# A nanobody against an AsnC-type protein

The target is an HTH asnC-type domain-containing protein, and its sequence here may represent just one domain. The binding site spans a helical surface and a neighboring strand.

Target sequence: MGLSEAAVRQRVQKLLDQGVMQIVAVTDPLTVGFRRQAMVGINVEGDLDPVADALTAMAECEYVVMTAGSFDLMVEIVCEDDDHLLDVINKRIRTLPGVRSTESFVYLKLKKQTYMWGTR

Starting nanobody: QVQLVESGGGLVQSGDSLRLSCTASGRTDEINVMGWYRQAPGKRRELVADISDEGEIKYADSVKGRFTISRDNTKDTVYLQMNSLKPEDTAVYYCNADNEITLNSYWGKGTQVTVSS

The two are predicted to dock like this:
């Protein structure tokens, strides 16, 4: 039992419109020419939302999460080189209003990365 | 973890002096740069001065000749002597402690400095 090509396209578009699905190309950033990746753990004094919003607006921030644990926020950044990484962490992230501390986990080798759900 | 406590802020008149201090506690062996940033309402936090554990000092152009940073490593304390204060110096002053290798960074809660004309 098959749906027409048009019917399939309409169903896919409906899922995209509802925010249930997104279609993305996934690449290994280190292979495609982004030479530096890091996870940054952030603790915030006061409201997390302004800090999270500022991070979400940054093109280098690929993943921004509010967490329950030792950090209030975790953010994954992708940069072209060491100088770009230093600029992002030192001049743009750690100086955001409300940030109390940052701890950086610079990636050395990406052992596994999967997107089993198709959203990220 | 590193905790930073600032003191010495207040309300003063243009031309007056203030001295800020900041004492670090906890894993202070991780720190190699300490310094001061300030943030005026509606502006981003900006460097005022920093000093390394080897004694290297950096000042913002706007404060050179008026402000002096110093560090007492035996007390894990950094000081900022602020002379010839101007209304433009009004801000919350934050102590910062960094490890330049690990890129870990810690901030105090800030101390208000207000300079009236």
């Amino acid at each position: 039992m098959g749906l027409s090509e048009a019917a399939v396209r309409q169903r896919v578009q409906k899922l995209l419109d509802q925010g249930v699905m997104q279609i993305v190309a996934v690449t290994d950033p280190l292979t495609v020419g982004f030479r530096r990746q890091a996870m940054v753990g952030i603790n915030v004094e006061g409201d997390l939302d302004p800090v999270a919003d500022a991070l979400t607006a940054m093109a280098e921030c690929e993943y921004v999460v509010m967490t329950a644990g030792s950090f209030d926020l975790m953010v994954e950044i992708v940069c072209e080189d060491d100088d770009h990484l230093l600029d992002v962490i030192n001049k743009r992230i750690r100086t955001l209003p409300g940030v109390r501390s940052t701890e950086s986990f610079v990636y050395l080798k990406l052992k596994k990365q999967t997107y089993m759900w198709g959203t990220r | 973890q590193v905790q930073l406590v600032e003191s010495g802020g207040g309300l003063v008149q243009s031309g007056d002096s203030l001295r800020l201090s900041c004492t670090a506690s906890g894993r202070t062996d991780e720190i190699n740069v300490m310094g001061w940033y300030r943030q005026a309402p509606g502006k981003r936090r900006e460097l005022v001065a920093d000093i390394s554990d080897e004694g290297e000092i950096k000042y913002a152009d706007s404060v050179k000749g008026r402000f002096t940073i110093s560090r007492d490593n035996t007390k894990d304390t950094v000081y900022l002597q602020m002379n010839s204060l101007k209304p433009e110096d009004t801000a919350v002053y934050y102590c910062n402690a960094d490890n330049e290798i690990t890129l870990n960074s810690y901030w105090g809660k800030g101390t208000q400095v207000t300079v009236s004309s």

All structures and changes in binding described here are computed, not measured. Numbering runs sequentially along each chain and follows no antibody scheme.

The starting binder's CDR3 loop lies along target residues R100 to S104 and reaches helix residues L86, I89 and R94, with framework residues Y37 and W107 also meeting R94. Each trial alters the running best, which begins as this design.

## CDR3 along the strand and helix

What happens with N to G at position 104 of the binder? The asparagine rests against target E103 and hydrogen-bonds to the backbone of target S104. Predicted affinity falls, and the starting design stays. The variant has no reliable pose, but glycine cannot make those side-chain contacts and may also loosen the loop.

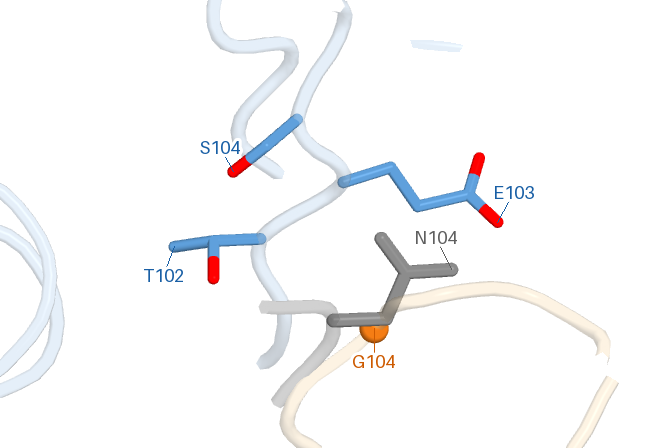
N to G at binder position 104, overlaid on the earlier pose near target T102, E103 and S104, with the old side chain gray, the new one orange and target residues blue. Each close-up shows one of several predicted models, with close polar atoms joined by dashes; the text follows the consensus of the predictions, so the two can differ.

What about D to S at position 98, L to Y at 103 and S to A at 105 together? Binder D98 forms a salt bridge with target R94, and L103 contacts target L86 and I89. Binder S105 touches and hydrogen-bonds to R94 while pairing, backbone to backbone, with target T102. The result is a predicted loss, so none is kept. The pose is uncertain, and no single replacement can be blamed.

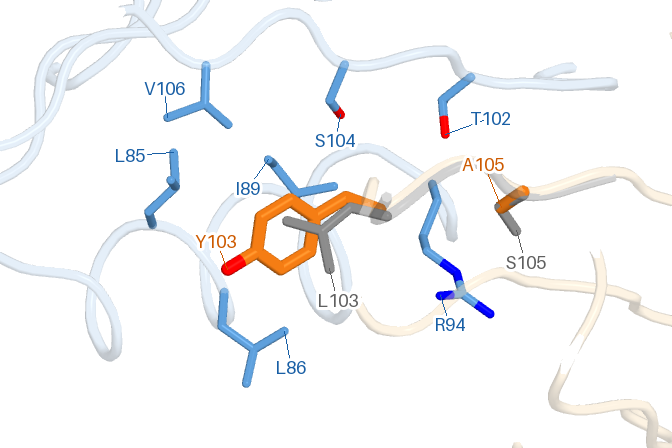
L to Y at binder position 103 and S to A at 105, with target L86, I89, R94 and T102.

## Around target R94 and the strand beside it

How does N to I at position 96 fare? The binder's asparagine hydrogen-bonds to target R94. Predicted affinity rises, and this becomes the running best. Isoleucine packs against R94, while binder W107 loses contact with target V99. Arginine has a hydrocarbon stem beneath its charged tip, and a nonpolar neighbor may suit it better here than another hydrogen bond.

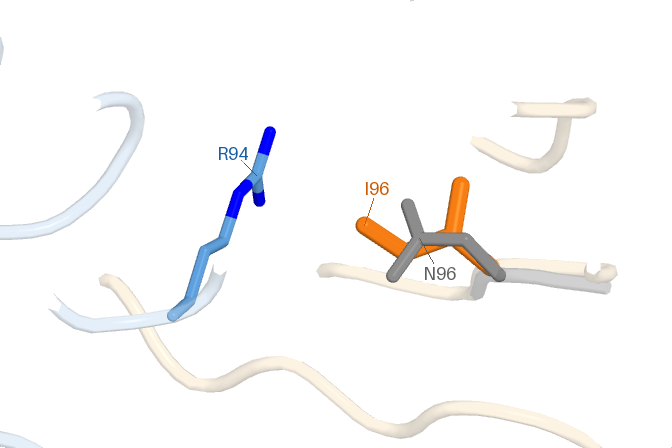
N to I at binder position 96, beside target R94.

What follows from Y to G at position 106? The binder's tyrosine lies against target S101. Predicted affinity falls sharply, and the tyrosine stays. No trustworthy pose emerges. Removing the ring probably costs both packing and stiffness, right beside the backbone pairing at binder position 105.

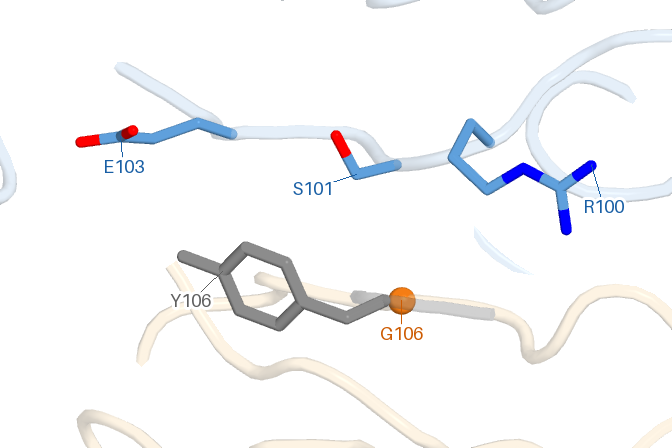
Y to G at binder position 106, near target R100, S101 and E103.

What does S to A at position 105 do alone? The binder's serine hydrogen-bonds to target R94 and pairs with the backbone of target T102. This brings a predicted gain and is carried forward. Alanine keeps the pairing and packs on R94, and binder W107 gains contact with target T95 and V99. In this setting, a small group fitting against R94 seems to serve better than the hydroxyl's bond to it.

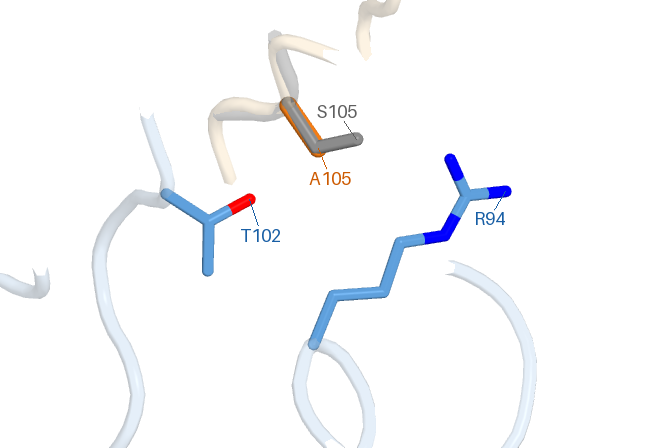
S to A at binder position 105, with the old binder overlaid on the new pose near target R94 and T102.

And A to L at position 105? The binder's alanine sits against target R94, its backbone bonded to that of target T102. A large predicted loss follows, so alanine remains. The variant cannot be placed with confidence. Leucine is probably too bulky for a spot where the two backbones come so close.

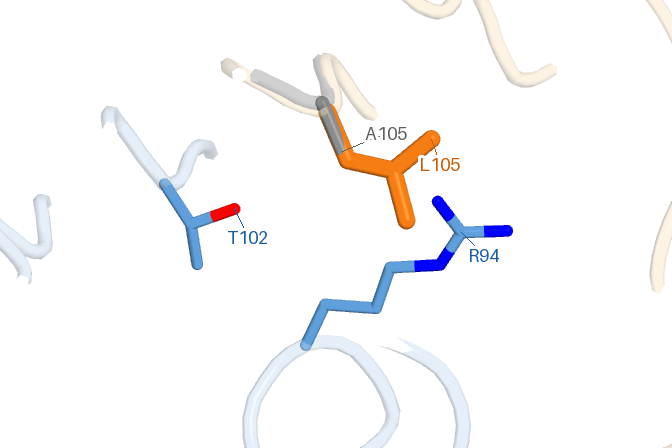
A to L at binder position 105, overlaid on the earlier pose near target R94 and T102.

## Across the CDR3 contact surface

What comes of combining D to A at position 98, L to M at 103 and A to S at 105? Binder D98 has its salt bridge to target R94. Binder L103 touches target L86 and I89, with its backbone bonded to target S104, and A105 meets target R94 and T102. Predicted affinity rises, and all three enter the running best.

Binder A98 only grazes R94, but binder E100 now forms a salt bridge with it and a hydrogen bond to target N90. Methionine extends the helix contact to target L85 and N90, and serine adds hydrogen bonding to target T102. Binder Q39 reaches target P97, while Y106 loses a bond to target E103 and W107 leaves target T95. Broader packing and the relocated salt bridge may both help, but the credit cannot be divided.

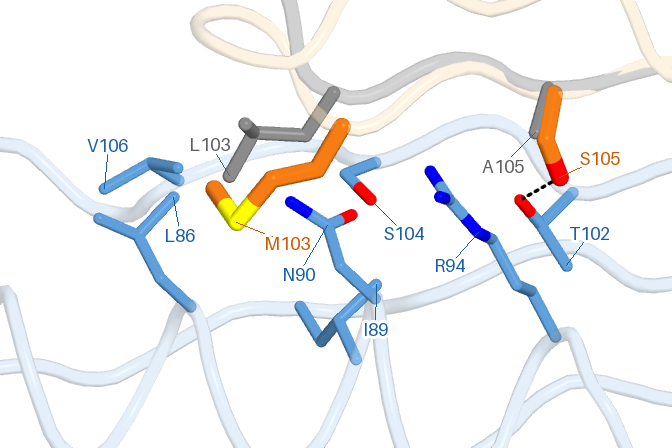
L to M at binder position 103 and A to S at 105, with target L86, I89, N90, R94 and T102.

How does I to M at position 96 compare? The binder's isoleucine packs against target R94. Predicted affinity falls steeply, and isoleucine is retained. Methionine still touches R94, but binder Y37, Q39 and R45 lose contacts with target T95, P97 and V99, respectively. The longer side chain may shift the framework away, suggesting that shape matters as well as nonpolar character.

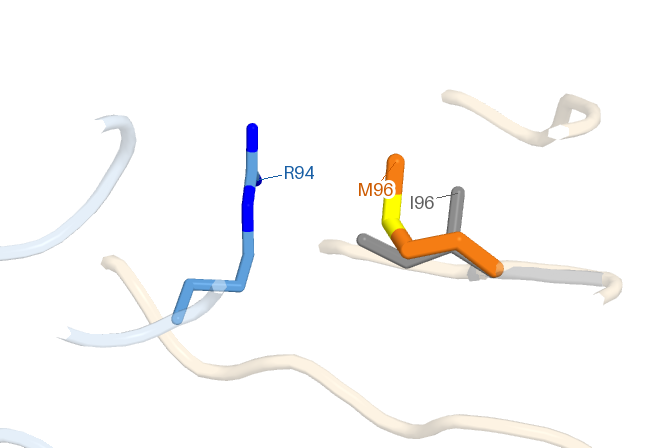
I to M at binder position 96, beside target R94.

What about S to L at position 105? The binder's serine rests on target R94 and bonds to target T102 through both side chain and backbone. The predicted loss is large, and serine stays. No dependable pose results, as with the earlier leucine here, which again suggests a lack of room.

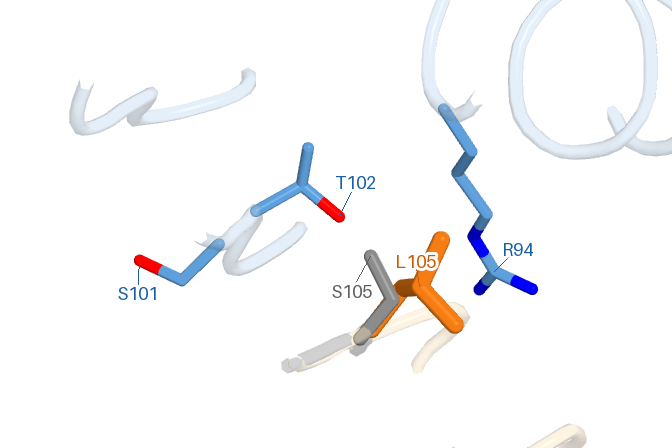
S to L at binder position 105, near target R94, S101 and T102.

What is the effect of T to R at position 102? This binder threonine only brushes target S104. There is a predicted gain, and arginine joins the running best. It too hardly touches S104. Elsewhere, binder Y106 regains its hydrogen bond to target E103, and Q39 loses target P97. The contacts do not clearly explain the gain, which may be indirect.

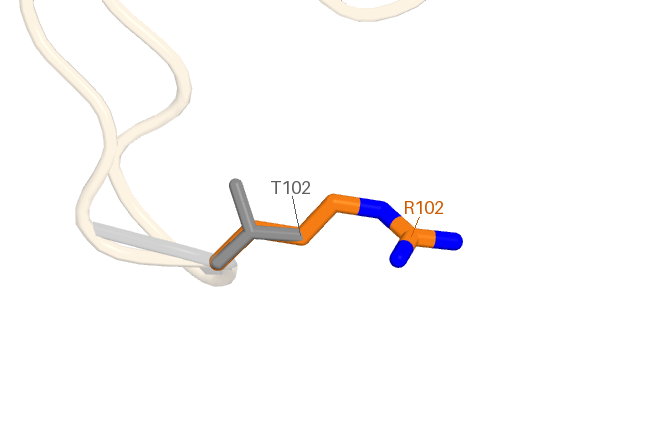
T to R at binder position 102, with no target residue close enough to be drawn.

## The helix patch facing binder position 103

What happens with M to Y at position 103? The binder's methionine lies across target L85, L86, I89 and N90, and its backbone bonds to target S104. Predicted affinity falls, leaving the running best unchanged. Tyrosine keeps most of these contacts but trades N90 for target V106, and binder E100 loses its backbone bond to N90. A rigid ring may follow the helix less well than a flexible chain.

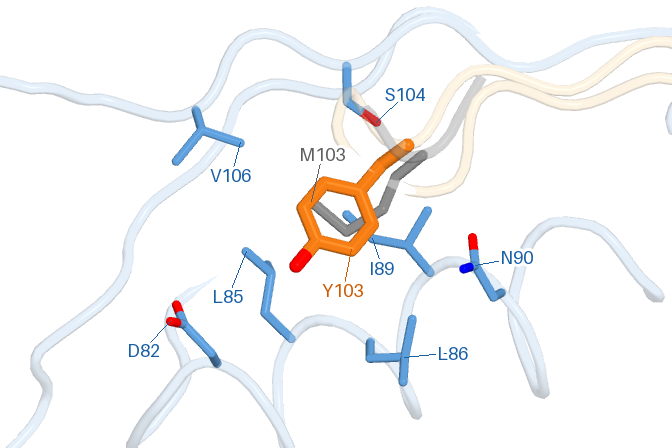
M to Y at binder position 103, among target L85, L86, I89, N90 and V106.

And M to D at position 103? The methionine covers the target's largely nonpolar patch of L85, L86 and I89. The outcome is a large predicted loss, and aspartate is dropped. The pose is unreliable, but a short, charged side chain would cover little of this patch and be costly to remove from water.

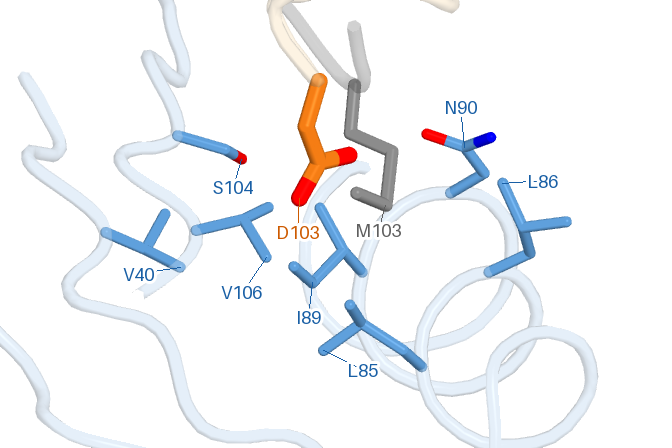
M to D at binder position 103, overlaid on the earlier pose near target L85, L86, I89 and N90.

How do M to W at position 103, S to G at 105 and Y to R at 106 fare together? Binder M103 covers the helix patch, S105 meets target R94 and T102, and Y106 touches target S101 and bonds to target E103. Predicted affinity falls sharply, and the set is discarded. With no credible pose and changes facing both helix and strand, this trial cannot separate their effects.

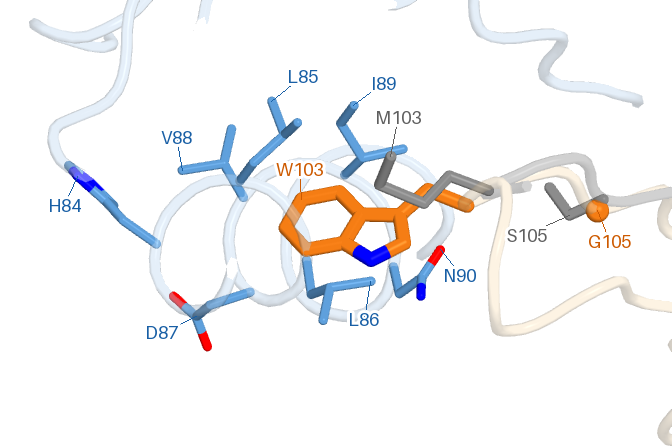
M to W at binder position 103 and S to G at 105, overlaid on the earlier pose near target L85, L86, I89 and N90.

What does M to K at position 103 bring? The methionine packs along the target helix at L85, L86, I89 and N90. It brings a large predicted loss, so methionine stays. The binder's placement is uncertain. Lysine is similarly long and flexible, so its charge is the likely problem, and the aspartate result suggests that neither sign suits this patch.

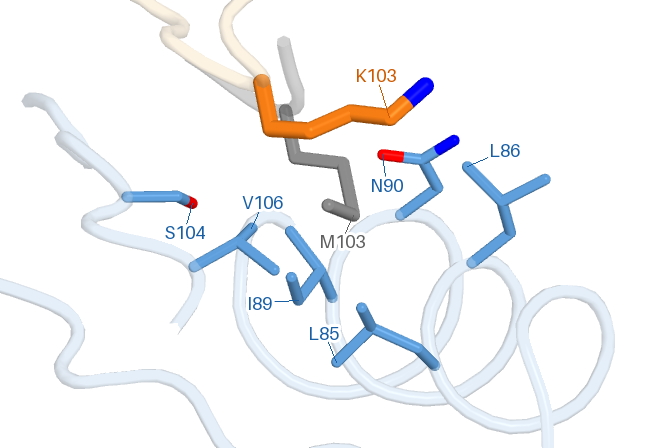
M to K at binder position 103, near target L85, L86, I89 and N90.

What about M to W at position 103 alone? The methionine contacts target N90 as well as L85, L86 and I89. Predicted affinity falls a long way, and the running best holds. Like tyrosine, tryptophan reaches target V106 instead of N90, and binder E100 loses its backbone bond to N90. The larger ring system probably fits even less well, and it could by itself account for a loss in the earlier triple replacement.

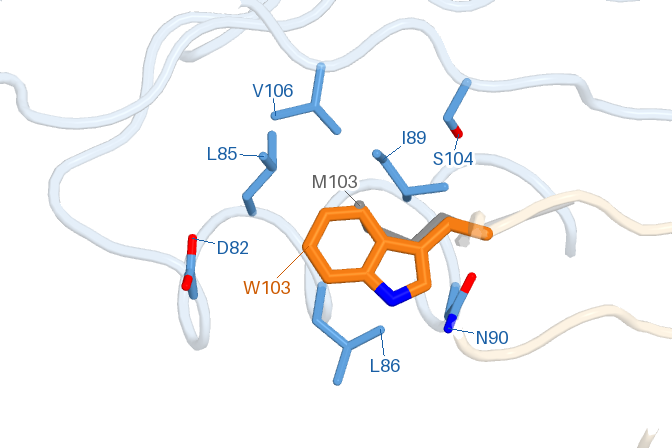
M to W at binder position 103, among target L85, L86, I89, N90 and V106.

## Target N90, R94 and their neighbors

What does I to N at position 96, restoring the starting residue, do in this setting? The binder's isoleucine lies against target R94. Predicted affinity falls, and isoleucine remains. Asparagine hydrogen-bonds to R94 again, but binder E100 trades a hydrogen bond to target N90 for simple packing, M103 leaves N90, and S105 loses its side-chain bond to target T102. Binder W107 regains target T95, while K109 approaches the like-charged target R100. Position 96 seems to influence how the whole loop sits.

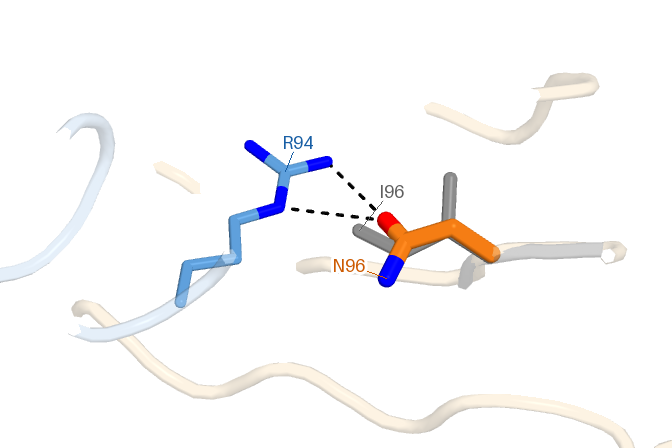
I to N at binder position 96, beside target R94.

What follows from I to Q at position 96, R to S at 102 and M to L at 103? Binder I96 packs on target R94, R102 skims target S104, and M103 spans the helix patch. Together they give a large predicted loss, and none is adopted. Glutamine scarcely reaches R94, serine still skims S104, and leucine gives up target L85 and N90. Binder E100 loses its bonds to N90 and its salt bridge to R94, although W107 gains target T95. A weaker hold on the helix is a plausible cause, with no single replacement isolated.

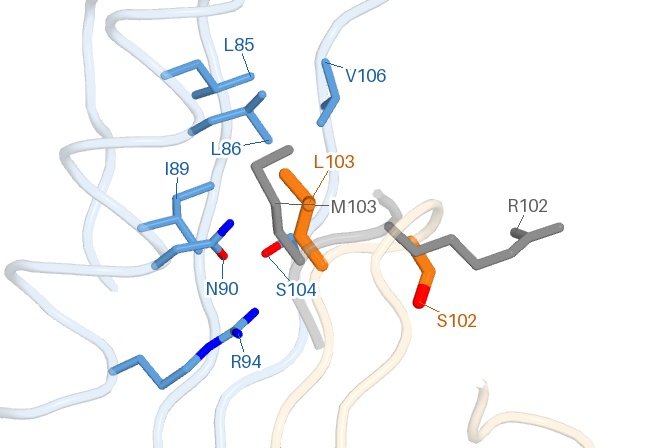
M to L at binder position 103 and R to S at 102, with target L85, L86, I89, N90, R94 and S104.

How does S to G at position 105 fare alone? The binder's serine packs on target R94 and hydrogen-bonds to target T102. The result is a predicted loss, so serine is kept. Glycine preserves the backbone bonds to T102 but loses the side-chain bond and the R94 contact. Set beside alanine and leucine, this suggests that the position needs a side chain, but a small one.

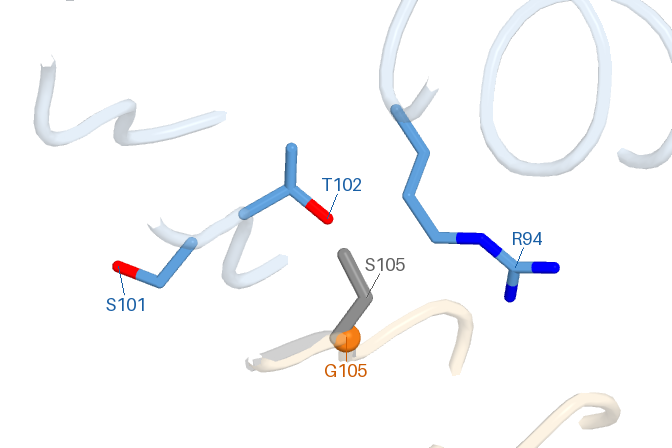
S to G at binder position 105, near target R94, S101 and T102.

What happens with M to F at position 103? The binder's methionine rests on target L85, L86, I89 and N90. Predicted affinity falls, and methionine stays. Phenylalanine exchanges N90 for target V106, and binder E100 loses its hydrogen bonds to N90. Since this ring has no hydroxyl, the loss with tyrosine probably also reflects ring shape.

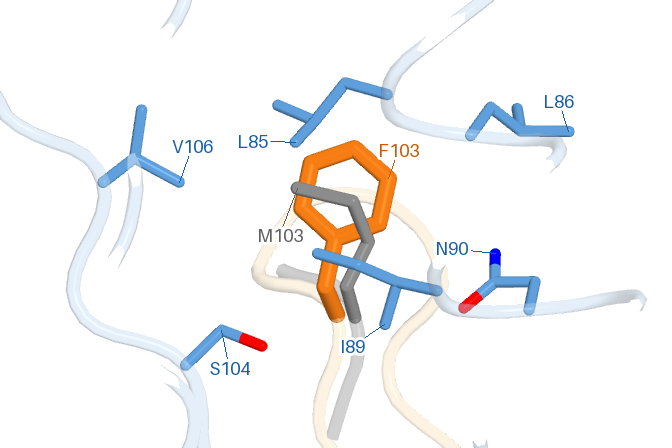
M to F at binder position 103, among target L85, L86, I89, N90 and V106.

## What this target wants from a binder

The best design overall carries N to I at position 96, D to A at 98, T to R at 102 and L to M at 103, with position 105 back at serine. Its predicted affinity is far above that of the start, and its modelled interface is confident.

Final nanobody: QVQLVESGGGLVQSGDSLRLSCTASGRTDEINVMGWYRQAPGKRRELVADISDEGEIKYADSVKGRFTISRDNTKDTVYLQMNSLKPEDTAVYYCIAANEIRMNSYWGKGTQVTVSS

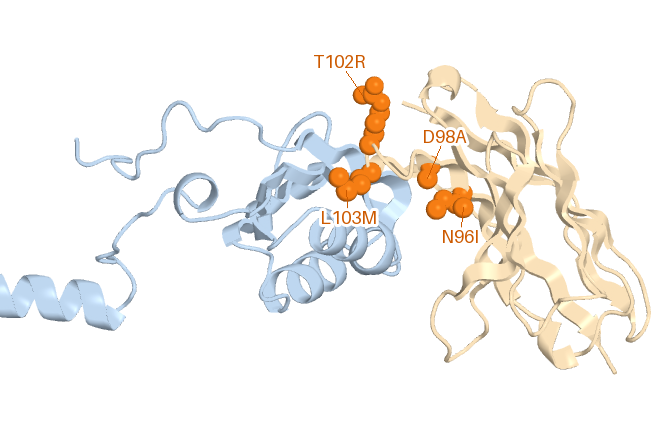
The final complex, with the target pale blue, the binder pale orange and side chains that differ from the start as orange spheres.

At target R94, the predictions favor a mix of packing and polar contacts. Binder position 96 does best with branched, nonpolar isoleucine, ahead of asparagine and far ahead of methionine. Binder E100 supplies the salt bridge and also bonds to target N90, while Y37 and W107 add hydrogen bonds to R94, though these three residues are never varied. Binder A98 and R102 come with predicted gains but make little contact, so their roles remain unclear.

On the patch formed by target L85, L86 and I89, the predictions favor a flexible, uncharged side chain at binder position 103, with methionine also reaching target N90. Aromatic rings fare worse, and tryptophan and the charged residues tried fare far worse.

Along the target strand, the predictions favor backbone pairing, with binder W107 opposite target R100 and a small serine or alanine at binder position 105 opposite target T102. They favor keeping binder N104 and Y106 on either side, and avoiding both leucine at 105 and glycine anywhere from 104 to 106.